Biochemist: Our target is an antibiotic biosynthesis monooxygenase from Alphaproteobacteria, or possibly one domain of it: MFTRTALFEGKILEGQEDAFFSAVEERLLPIWQRLPRAQNVRLYRPVRRDADAPEIFLVLEIDYPSIEAIEEAMASPERELAKSAHEAIMSMYEGRHYHLVSRRLADARPSD

The starting binder is a nanobody: EVQLVESGGGLVQAGGSLRLSCVASGIITNFNFAAWYRQPPGNERDWVATILRDFTLYADSVKGRFTVSRDNAKNTLYLQMNSLEPEDTATYYCWDMDRNIWGQGTLVTVSS

In silico complex, binder last:
Amino acid sequence: MFTRTALFEGKILEGQEDAFFSAVEERLLPIWQRLPRAQNVRLYRPVRRDADAPEIFLVLEIDYPSIEAIEEAMASPERELAKSAHEAIMSMYEGRHYHLVSRRLADARPSD
Amino acid sequence: EVQLVESGGGLVQAGGSLRLSCVASGIITNFNFAAWYRQPPGNERDWVATILRDFTLYADSVKGRFTVSRDNAKNTLYLQMNSLEPEDTATYYCWDMDRNIWGQGTLVTVSS
């Protein structure tokens, strides 16, 4: 089990936060949910960070069964559409985004 | 059995117009998440236009010239193409994202 994490670093332009998150949820999330081989999609709005941590304003996590599944998703028409839809909202923030692909080491439930 | 069938392609002079249709059969669909792609001769398939419920998105190369729409009563997705250019020559495909079904394509040829 692998997770591809997108981290959006920078800041949303003043006065555009509600519009940005509405656009992400209305225009990007439906595409992300349809990526081939995706098993789960999680979207986070960070609310707190350590003083010396990067200024992350959006986190996207998508789970896949394998690296090959991620490669298939990245070559898909859904991914191409997601890139185009993202470009349409890039004017609402300043910064960059980048990805980390992680293998799941554990998915343990809490004890009682 | 579910099928998408494109129609309306043909030969047209530069500056002309065509309307493409994509009809779904075997199921009833609202085309809530659907797109048009095109494949120019000898090239890869390129994105053209998309419907995401209440939103439409267009590739920069077709903005202002092409309009995607749907008629749910007729189970049909449309692409109105105006001010056609020779670079618009391609086989045009419709895509139902929810069901991951592609049509067979309809050829559009734009002559000088």

Where does it sit?

Structural biologist: On a helical surface, spanning target residues Glu26 to Arg34 and Pro77 to Ala85. The nanobody's three CDR loops take part, and its framework residues Tyr37, Trp47 and Trp102 reach the second stretch. Numbering is sequential along each chain, without an antibody scheme. All structures here are computed rather than measured, as is every verdict on whether binding rises, falls or holds.

Biochemist: The first step replaces four binder residues: leucine 52 to arginine, phenylalanine 55 to tryptophan and leucine 57 to phenylalanine in CDR2, and methionine 97 to leucine in CDR3. What do the originals touch?

Structural biologist: Leu52 meets the target's Arg27 and Ile31, Phe55 its Glu26 and Arg27, Leu57 its Ala85, and Met97 its Arg34 and Leu81. The set is predicted to destabilize the complex, and no reliable pose emerges. An arginine near target Arg27 could be repelled, but four simultaneous replacements obscure the cause.

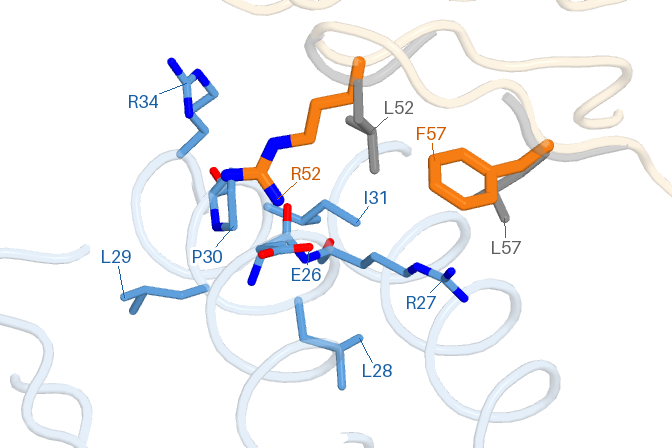
Leucine 52 to arginine and leucine 57 to phenylalanine, overlaid on the earlier pose near target Arg27 and Ile31, with old side chains gray, new ones orange and target residues blue. Throughout, dashed lines are the polar contacts of just the one model drawn; the description keeps to bonds found in a majority of the models.

Biochemist: What about phenylalanine 33 to glutamine, in CDR1?

Structural biologist: Phe33 rests against target Pro30 and Arg34. Glutamine is predicted to destabilize the complex, leaving the binder's placement uncertain. A flexible polar chain probably covers proline less well than a flat aromatic ring.

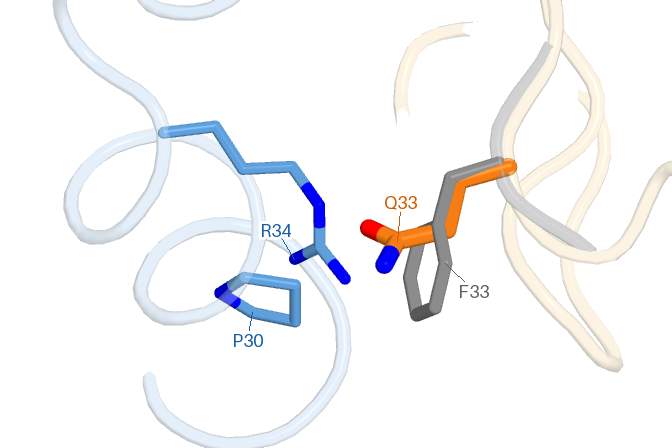
Phenylalanine 33 to glutamine, overlaid on the earlier pose beside target Pro30 and Arg34.

Biochemist: And aspartate 98 to serine, in CDR3?

Structural biologist: Asp98 forms a salt bridge with target Arg34. The prediction is a destabilized complex with no dependable geometry. Serine is uncharged, and this version of the binder may rely on that pairing.

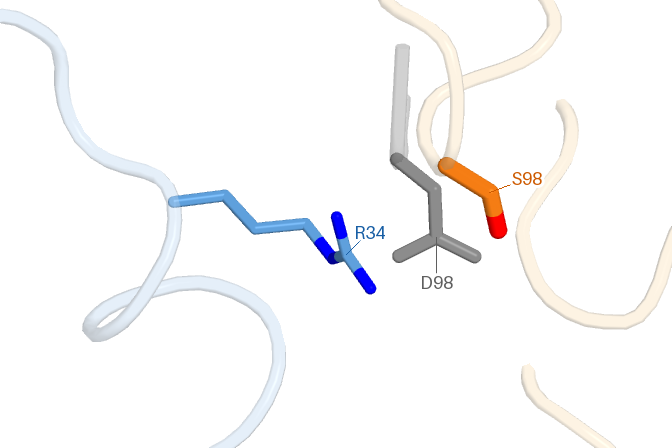
Aspartate 98 to serine, with target Arg34.

Biochemist: Next come phenylalanine 33 to tyrosine, phenylalanine 55 to asparagine, methionine 97 to glutamine and aspartate 98 to tyrosine.

Structural biologist: The originals cover target Glu26, Arg27, Pro30 and Leu81, and three of them converge on Arg34. Together the replacements are predicted to destabilize the complex. The model cannot settle on a pose; more polar packing residues and a missing salt bridge may both contribute.

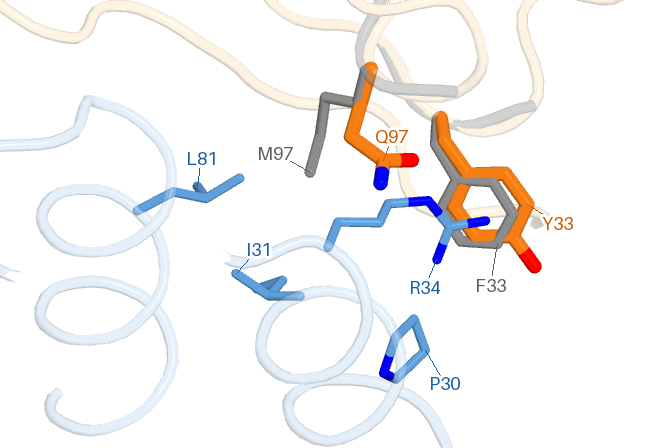
Methionine 97 to glutamine and phenylalanine 33 to tyrosine, overlaid on the earlier pose near target Pro30, Arg34 and Leu81.

Biochemist: How does leucine 57 to lysine fare?

Structural biologist: Leu57 lies on target Ala85. Lysine is predicted to destabilize the complex, with no trustworthy contacts to inspect. Alanine's methyl group offers a charge nothing to pair with, which may explain it.

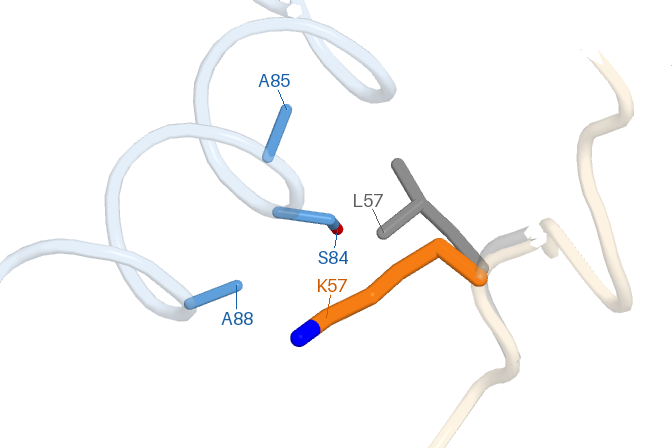
Leucine 57 to lysine, overlaid on the earlier pose near target Ser84, Ala85 and Ala88.

Biochemist: Suppose we combine phenylalanine 33 to glutamine with methionine 97 to tryptophan.

Structural biologist: Both originals touch target Arg34, with Phe33 also on Pro30 and Met97 on Leu81. This pair is predicted to destabilize the complex, and the docking is unresolved. Gln33 is already unfavorable alone, so we learn little about the tryptophan.

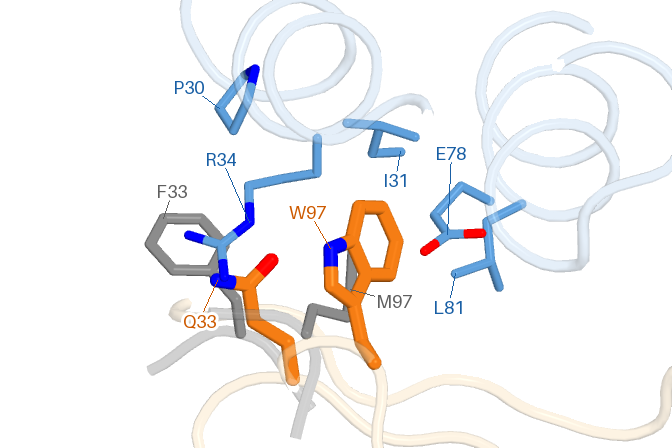
Methionine 97 to tryptophan and phenylalanine 33 to glutamine, near target Pro30, Arg34 and Leu81.

Biochemist: What does leucine 57 to arginine do?

Structural biologist: It removes the leucine from target Ala85 and is predicted to destabilize the complex. No clear pose results. As with lysine, a long cationic chain seems ill suited to this small nonpolar patch.

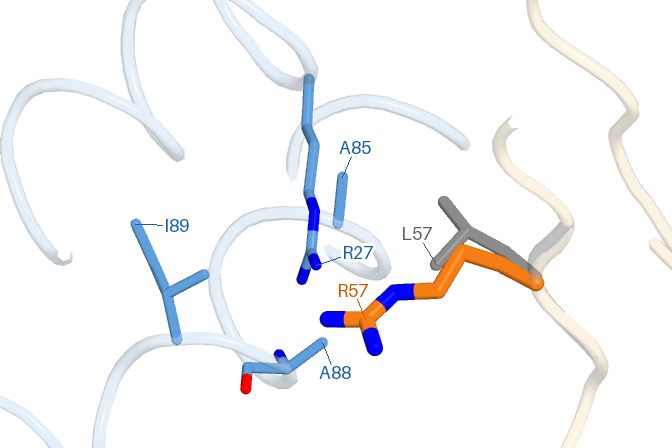
Leucine 57 to arginine, overlaid on the earlier pose near target Arg27, Ala85, Ala88 and Ile89.

Biochemist: And methionine 97 to alanine?

Structural biologist: Met97 spans target Arg34 and Leu81, linking the two stretches of the site. Trimming it is predicted to destabilize the complex. The arrangement becomes uncertain, plausibly because a lone methyl group cannot fill that space.

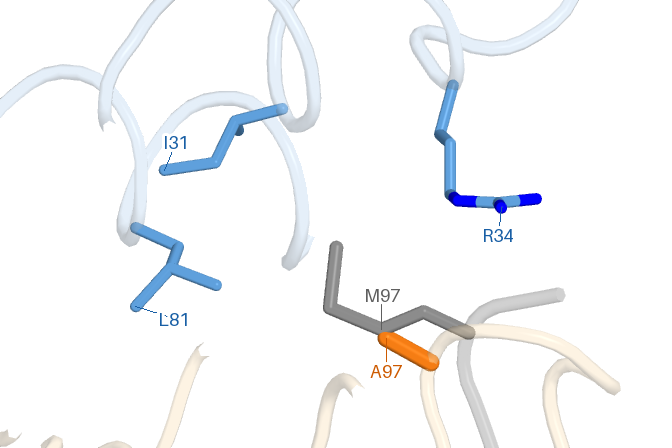
Methionine 97 to alanine, with target Ile31, Arg34 and Leu81.

Biochemist: Now take phenylalanine 31 to leucine and alanine 34 to valine in CDR1, with leucine 52 to isoleucine and phenylalanine 55 to tryptophan.

Structural biologist: The binder's Phe31 and Ala34 have no persistent target contact. Leu52 touches target Arg27 and Ile31, and Phe55 touches Glu26 and Arg27. The combination is predicted to stabilize the complex and becomes the current lead. The new CDR1 residues still make no steady contact, while Ile52 keeps only target Ile31. Trp55 gives up Glu26, keeps Arg27 and gains Ala85 and Ala88. Its larger ring may help by bridging both stretches, though it also appears in the unfavorable first step, and no replacement here is isolated.

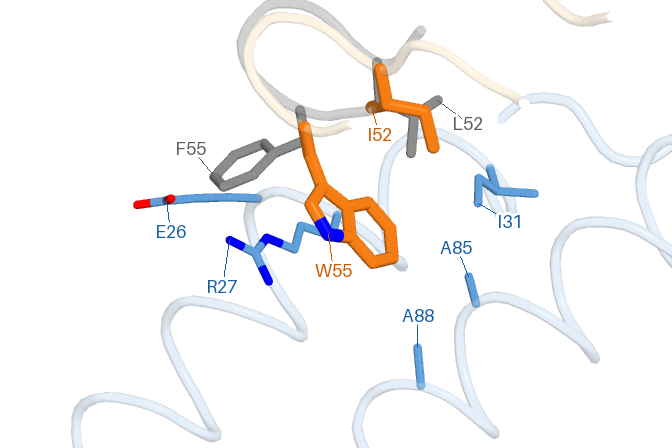
Phenylalanine 55 to tryptophan and leucine 52 to isoleucine, with target Glu26, Arg27, Ile31, Ala85 and Ala88.

Biochemist: On that lead, what about threonine 50 to proline in CDR2, leucine 57 to valine, methionine 97 to leucine and aspartate 98 to tyrosine?

Structural biologist: Thr50 touches target Leu81, Leu57 covers Ser84 and Ala85, Met97 reaches Arg34, Glu78 and Leu81, and Asp98 pairs with Arg34. These replacements are predicted to destabilize the complex. The binder shifts: Pro50 and Leu97 touch only Leu81, Val57 loses steady contact, and Tyr98 lies on Pro77. Binder Phe33 also leaves Arg34, and Trp55 leaves Ala85. The combined loss of packing and charge pairing is the likely cost.

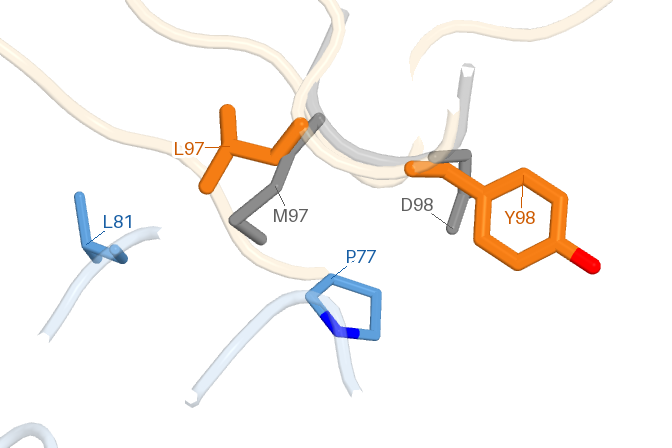
Methionine 97 to leucine and aspartate 98 to tyrosine near target Pro77 and Leu81, with the old binder laid onto the new pose.

Biochemist: Consider phenylalanine 33 to serine, arginine 53 to methionine, tryptophan 55 to valine and aspartate 98 to threonine.

Structural biologist: Arg53, in CDR2, only grazes target Glu26 and Pro30. Phe33 covers Pro30 and Arg34, Trp55 covers Arg27, Ala85 and Ala88, and Asp98 holds the salt bridge. The set is predicted to destabilize the complex severely, without a credible pose. Removing two aromatic rings at once probably strips away much of the packing.

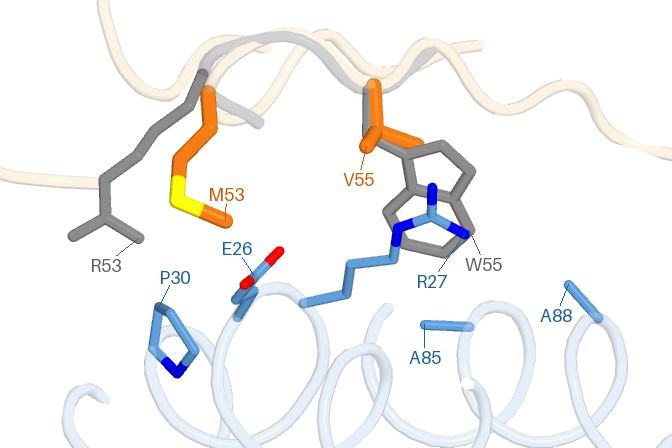
Tryptophan 55 to valine and arginine 53 to methionine, overlaid on the earlier pose near target Glu26, Arg27, Pro30, Ala85 and Ala88.

Biochemist: What of tryptophan 55 to phenylalanine with methionine 97 to phenylalanine?

Structural biologist: Trp55 lies across target Arg27, Ala85 and Ala88, and Met97 across Arg34, Glu78 and Leu81. A large destabilization is predicted, and the binder's position is unclear. The smaller ring at 55 may lose reach, or the rigid ring at 97 may fit poorly; this step cannot separate them.

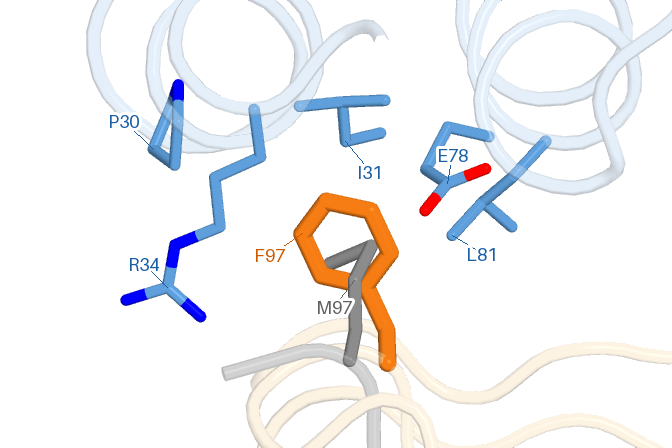
Methionine 97 to phenylalanine, with target Arg34, Glu78 and Leu81.

Biochemist: And threonine 50 to serine?

Structural biologist: Thr50 sits against target Leu81. Serine is predicted to stabilize the complex, so we carry it forward. It still touches Leu81, and binder Arg53 now rests on target Pro30. Dropping a methyl group might let the loop settle, but the contacts offer no clear explanation.

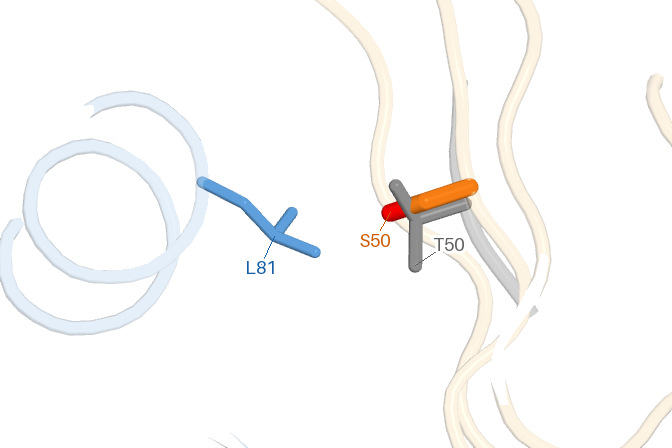
Threonine 50 to serine, with target Leu81.

Biochemist: How does aspartate 98 to serine behave in this background?

Structural biologist: Here Asp98 both lies against target Arg34 and forms the salt bridge. The replacement is predicted to destabilize the complex. Ser98 only brushes Arg34, and although binder Trp55 gains target Ile89, that apparently fails to offset the lost charge pair in this pose.

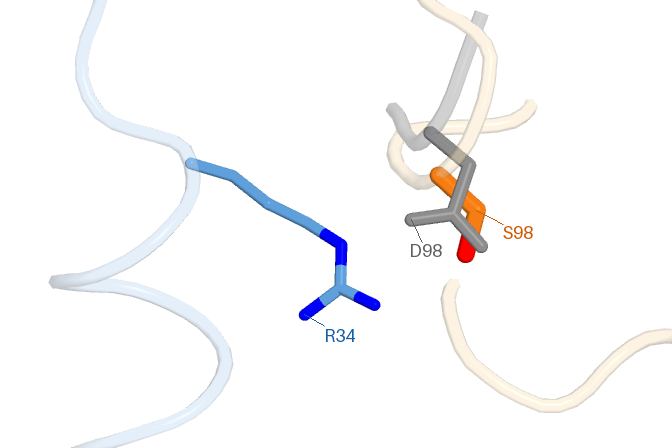
Aspartate 98 to serine, beside target Arg34.

Biochemist: Then arginine 53 to glycine together with aspartate 98 to serine?

Structural biologist: Arg53 hydrogen-bonds to the backbone of target Glu26 and touches Pro30, while Asp98 pairs with Arg34. The two replacements are predicted to stabilize the complex greatly, and both enter the current lead. Gly53 hardly reaches Arg27, and Ser98 hardly reaches Arg34, but the whole binder shifts. Its Tyr37 trades a hydrogen bond to the backbone of target Pro77 for packing and a hydrogen bond with Glu78. Its Trp47 gains Pro77 and loses a backbone hydrogen bond with Glu80, and its Phe33 leaves Arg34.

Since Ser98 alone is unfavorable, glycine makes the difference here. Removing a bulky cation near target Arg27, or freeing the loop's backbone, may allow a fit that no longer needs the Arg34 salt bridge. We have no variant with glycine alone.

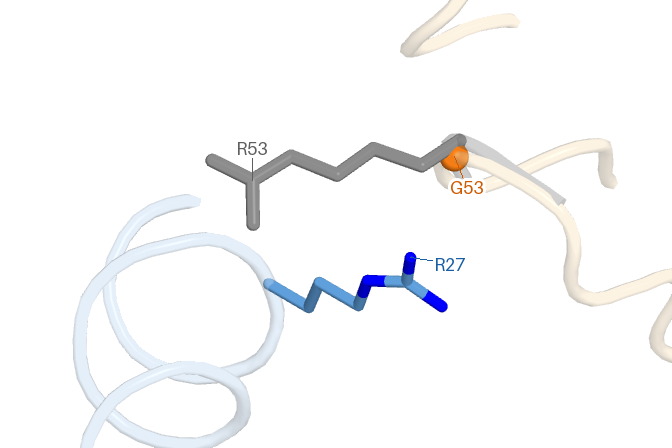
Arginine 53 to glycine near target Arg27, with the old binder laid onto the new pose.

Biochemist: From there, take isoleucine 52 to leucine, tryptophan 55 to phenylalanine, methionine 97 to tyrosine and serine 98 to aspartate.

Structural biologist: Ile52 now touches target Arg27 and Ile31, and Trp55 reaches Ala23, Arg27, Ala85, Ala88 and Ile89. Met97 lies on Leu81 and makes a backbone hydrogen bond with Arg34, which Ser98 skims. The set is predicted to destabilize the complex sharply, and no convincing pose remains. Shrinking the ring at 55 and enlarging 97 are both plausible causes.

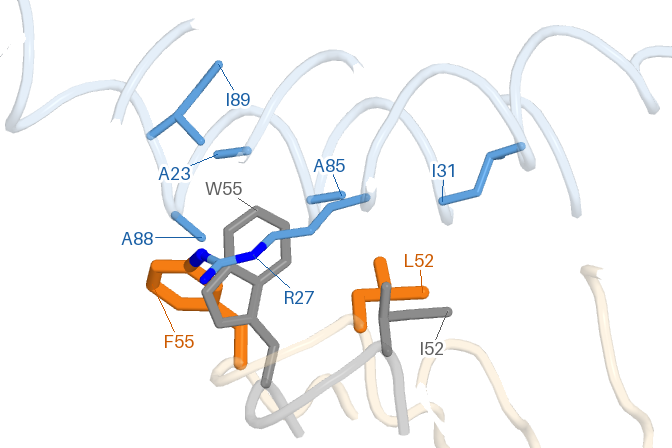
Tryptophan 55 to phenylalanine and isoleucine 52 to leucine, with target Ala23, Arg27, Ile31, Ala85, Ala88 and Ile89.

Biochemist: What about aspartate 54 to glutamate, in CDR2?

Structural biologist: Asp54 forms a salt bridge with target Arg27. Glutamate is predicted to destabilize the complex greatly, leaving the pose undetermined. The charge is unchanged, so the extra methylene probably misplaces the carboxylate or disturbs the loop.

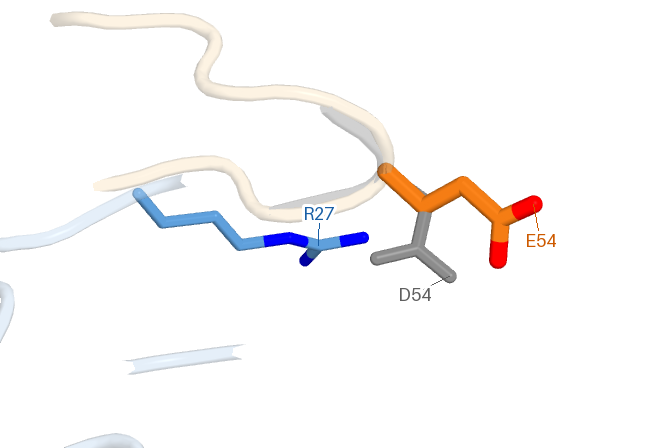
Aspartate 54 to glutamate, overlaid on the earlier pose beside target Arg27.

Biochemist: Now serine 50 to asparagine, glycine 53 to aspartate, methionine 97 to arginine and serine 98 to histidine.

Structural biologist: Ser50, Gly53 and Ser98 lightly touch target Leu81, Arg27 and Arg34, respectively, while Met97 engages Leu81 and Arg34. The prediction is a strongly destabilized complex with no reliable placement. Three small residues grow, and a positive charge arrives near target Arg34, so crowding and repulsion could both matter.

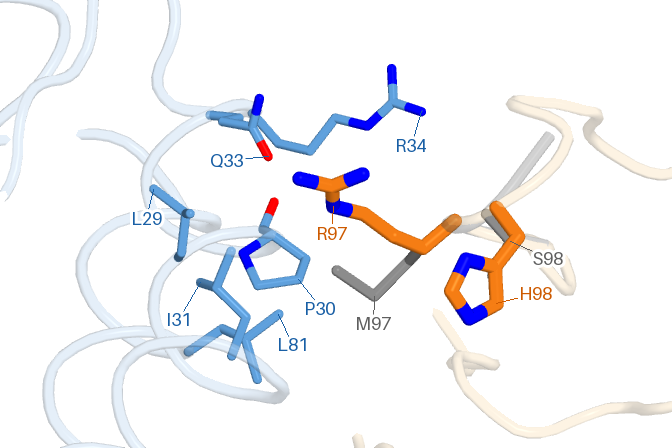
Methionine 97 to arginine and serine 98 to histidine, overlaid on the earlier pose near target Pro30, Ile31, Arg34 and Leu81.

Biochemist: And serine 50 to methionine with aspartate 54 to tryptophan?

Structural biologist: Ser50 is at the edge of target Leu81, and Asp54 pairs with Arg27. This combination is predicted to destabilize the complex heavily, and the model finds no secure pose. Tryptophan cannot make the salt bridge and methionine may crowd Leu81, though their shares are unknown.

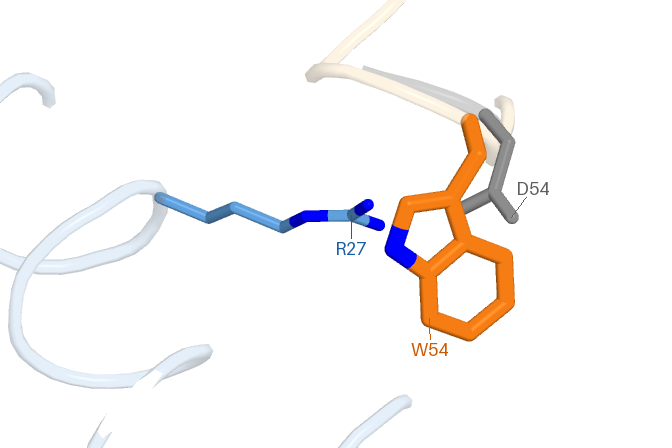
Aspartate 54 to tryptophan, overlaid on the earlier pose beside target Arg27.

Biochemist: Which design comes out best overall?

Structural biologist: The one carrying Leu31, Val34, Ser50, Ile52, Gly53, Trp55 and Ser98. It is predicted to form a far more stable complex than the starting nanobody, with a confidently modelled interface. Its sequence is: EVQLVESGGGLVQAGGSLRLSCVASGIITNLNFVAWYRQPPGNERDWVASIIGDWTLYADSVKGRFTVSRDNAKNTLYLQMNSLEPEDTATYYCWDMSRNIWGQGTLVTVSS

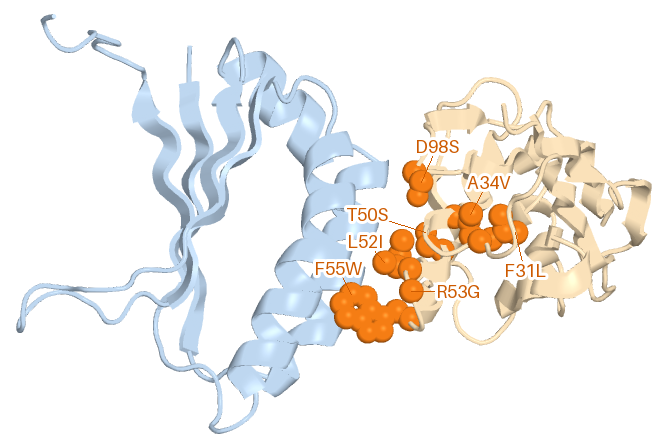
The whole final complex, with the target pale blue, the binder pale orange and side chains that differ from the start as orange spheres.

Biochemist: So what does this target want from a binder?

Structural biologist: The predictions favor broad aromatic and aliphatic coverage of its helices. Binder Trp55 spans target Ala23, Arg27, Ala85, Ala88 and Ile89. Phe33 covers Glu26, Arg27 and Pro30, Ile52 meets Arg27 and Ile31, Leu57 covers Ser84 and Ala85, and flexible Met97 lies on Leu81. The framework's Tyr37 and Trp47 hold the stretch from target Pro77 to Ser84, though neither is varied here.

For charge, they favor a short acidic side chain, binder Asp54, opposite target Arg27. Target Arg34 can do without a salt bridge in the final pose, where binder Trp95 and Asn100 lie against it and Met97 supplies a backbone hydrogen bond. Small residues suit binder positions 50 and 53, with serine at 98 favored only alongside Gly53.

They argue against positive charge at binder position 57, glutamine at 33, alanine at 97 and even the modest lengthening of Asp54 to glutamate. Bulky rings at 97 and smaller residues at 55 also look unfavorable, but that evidence comes only from combined replacements.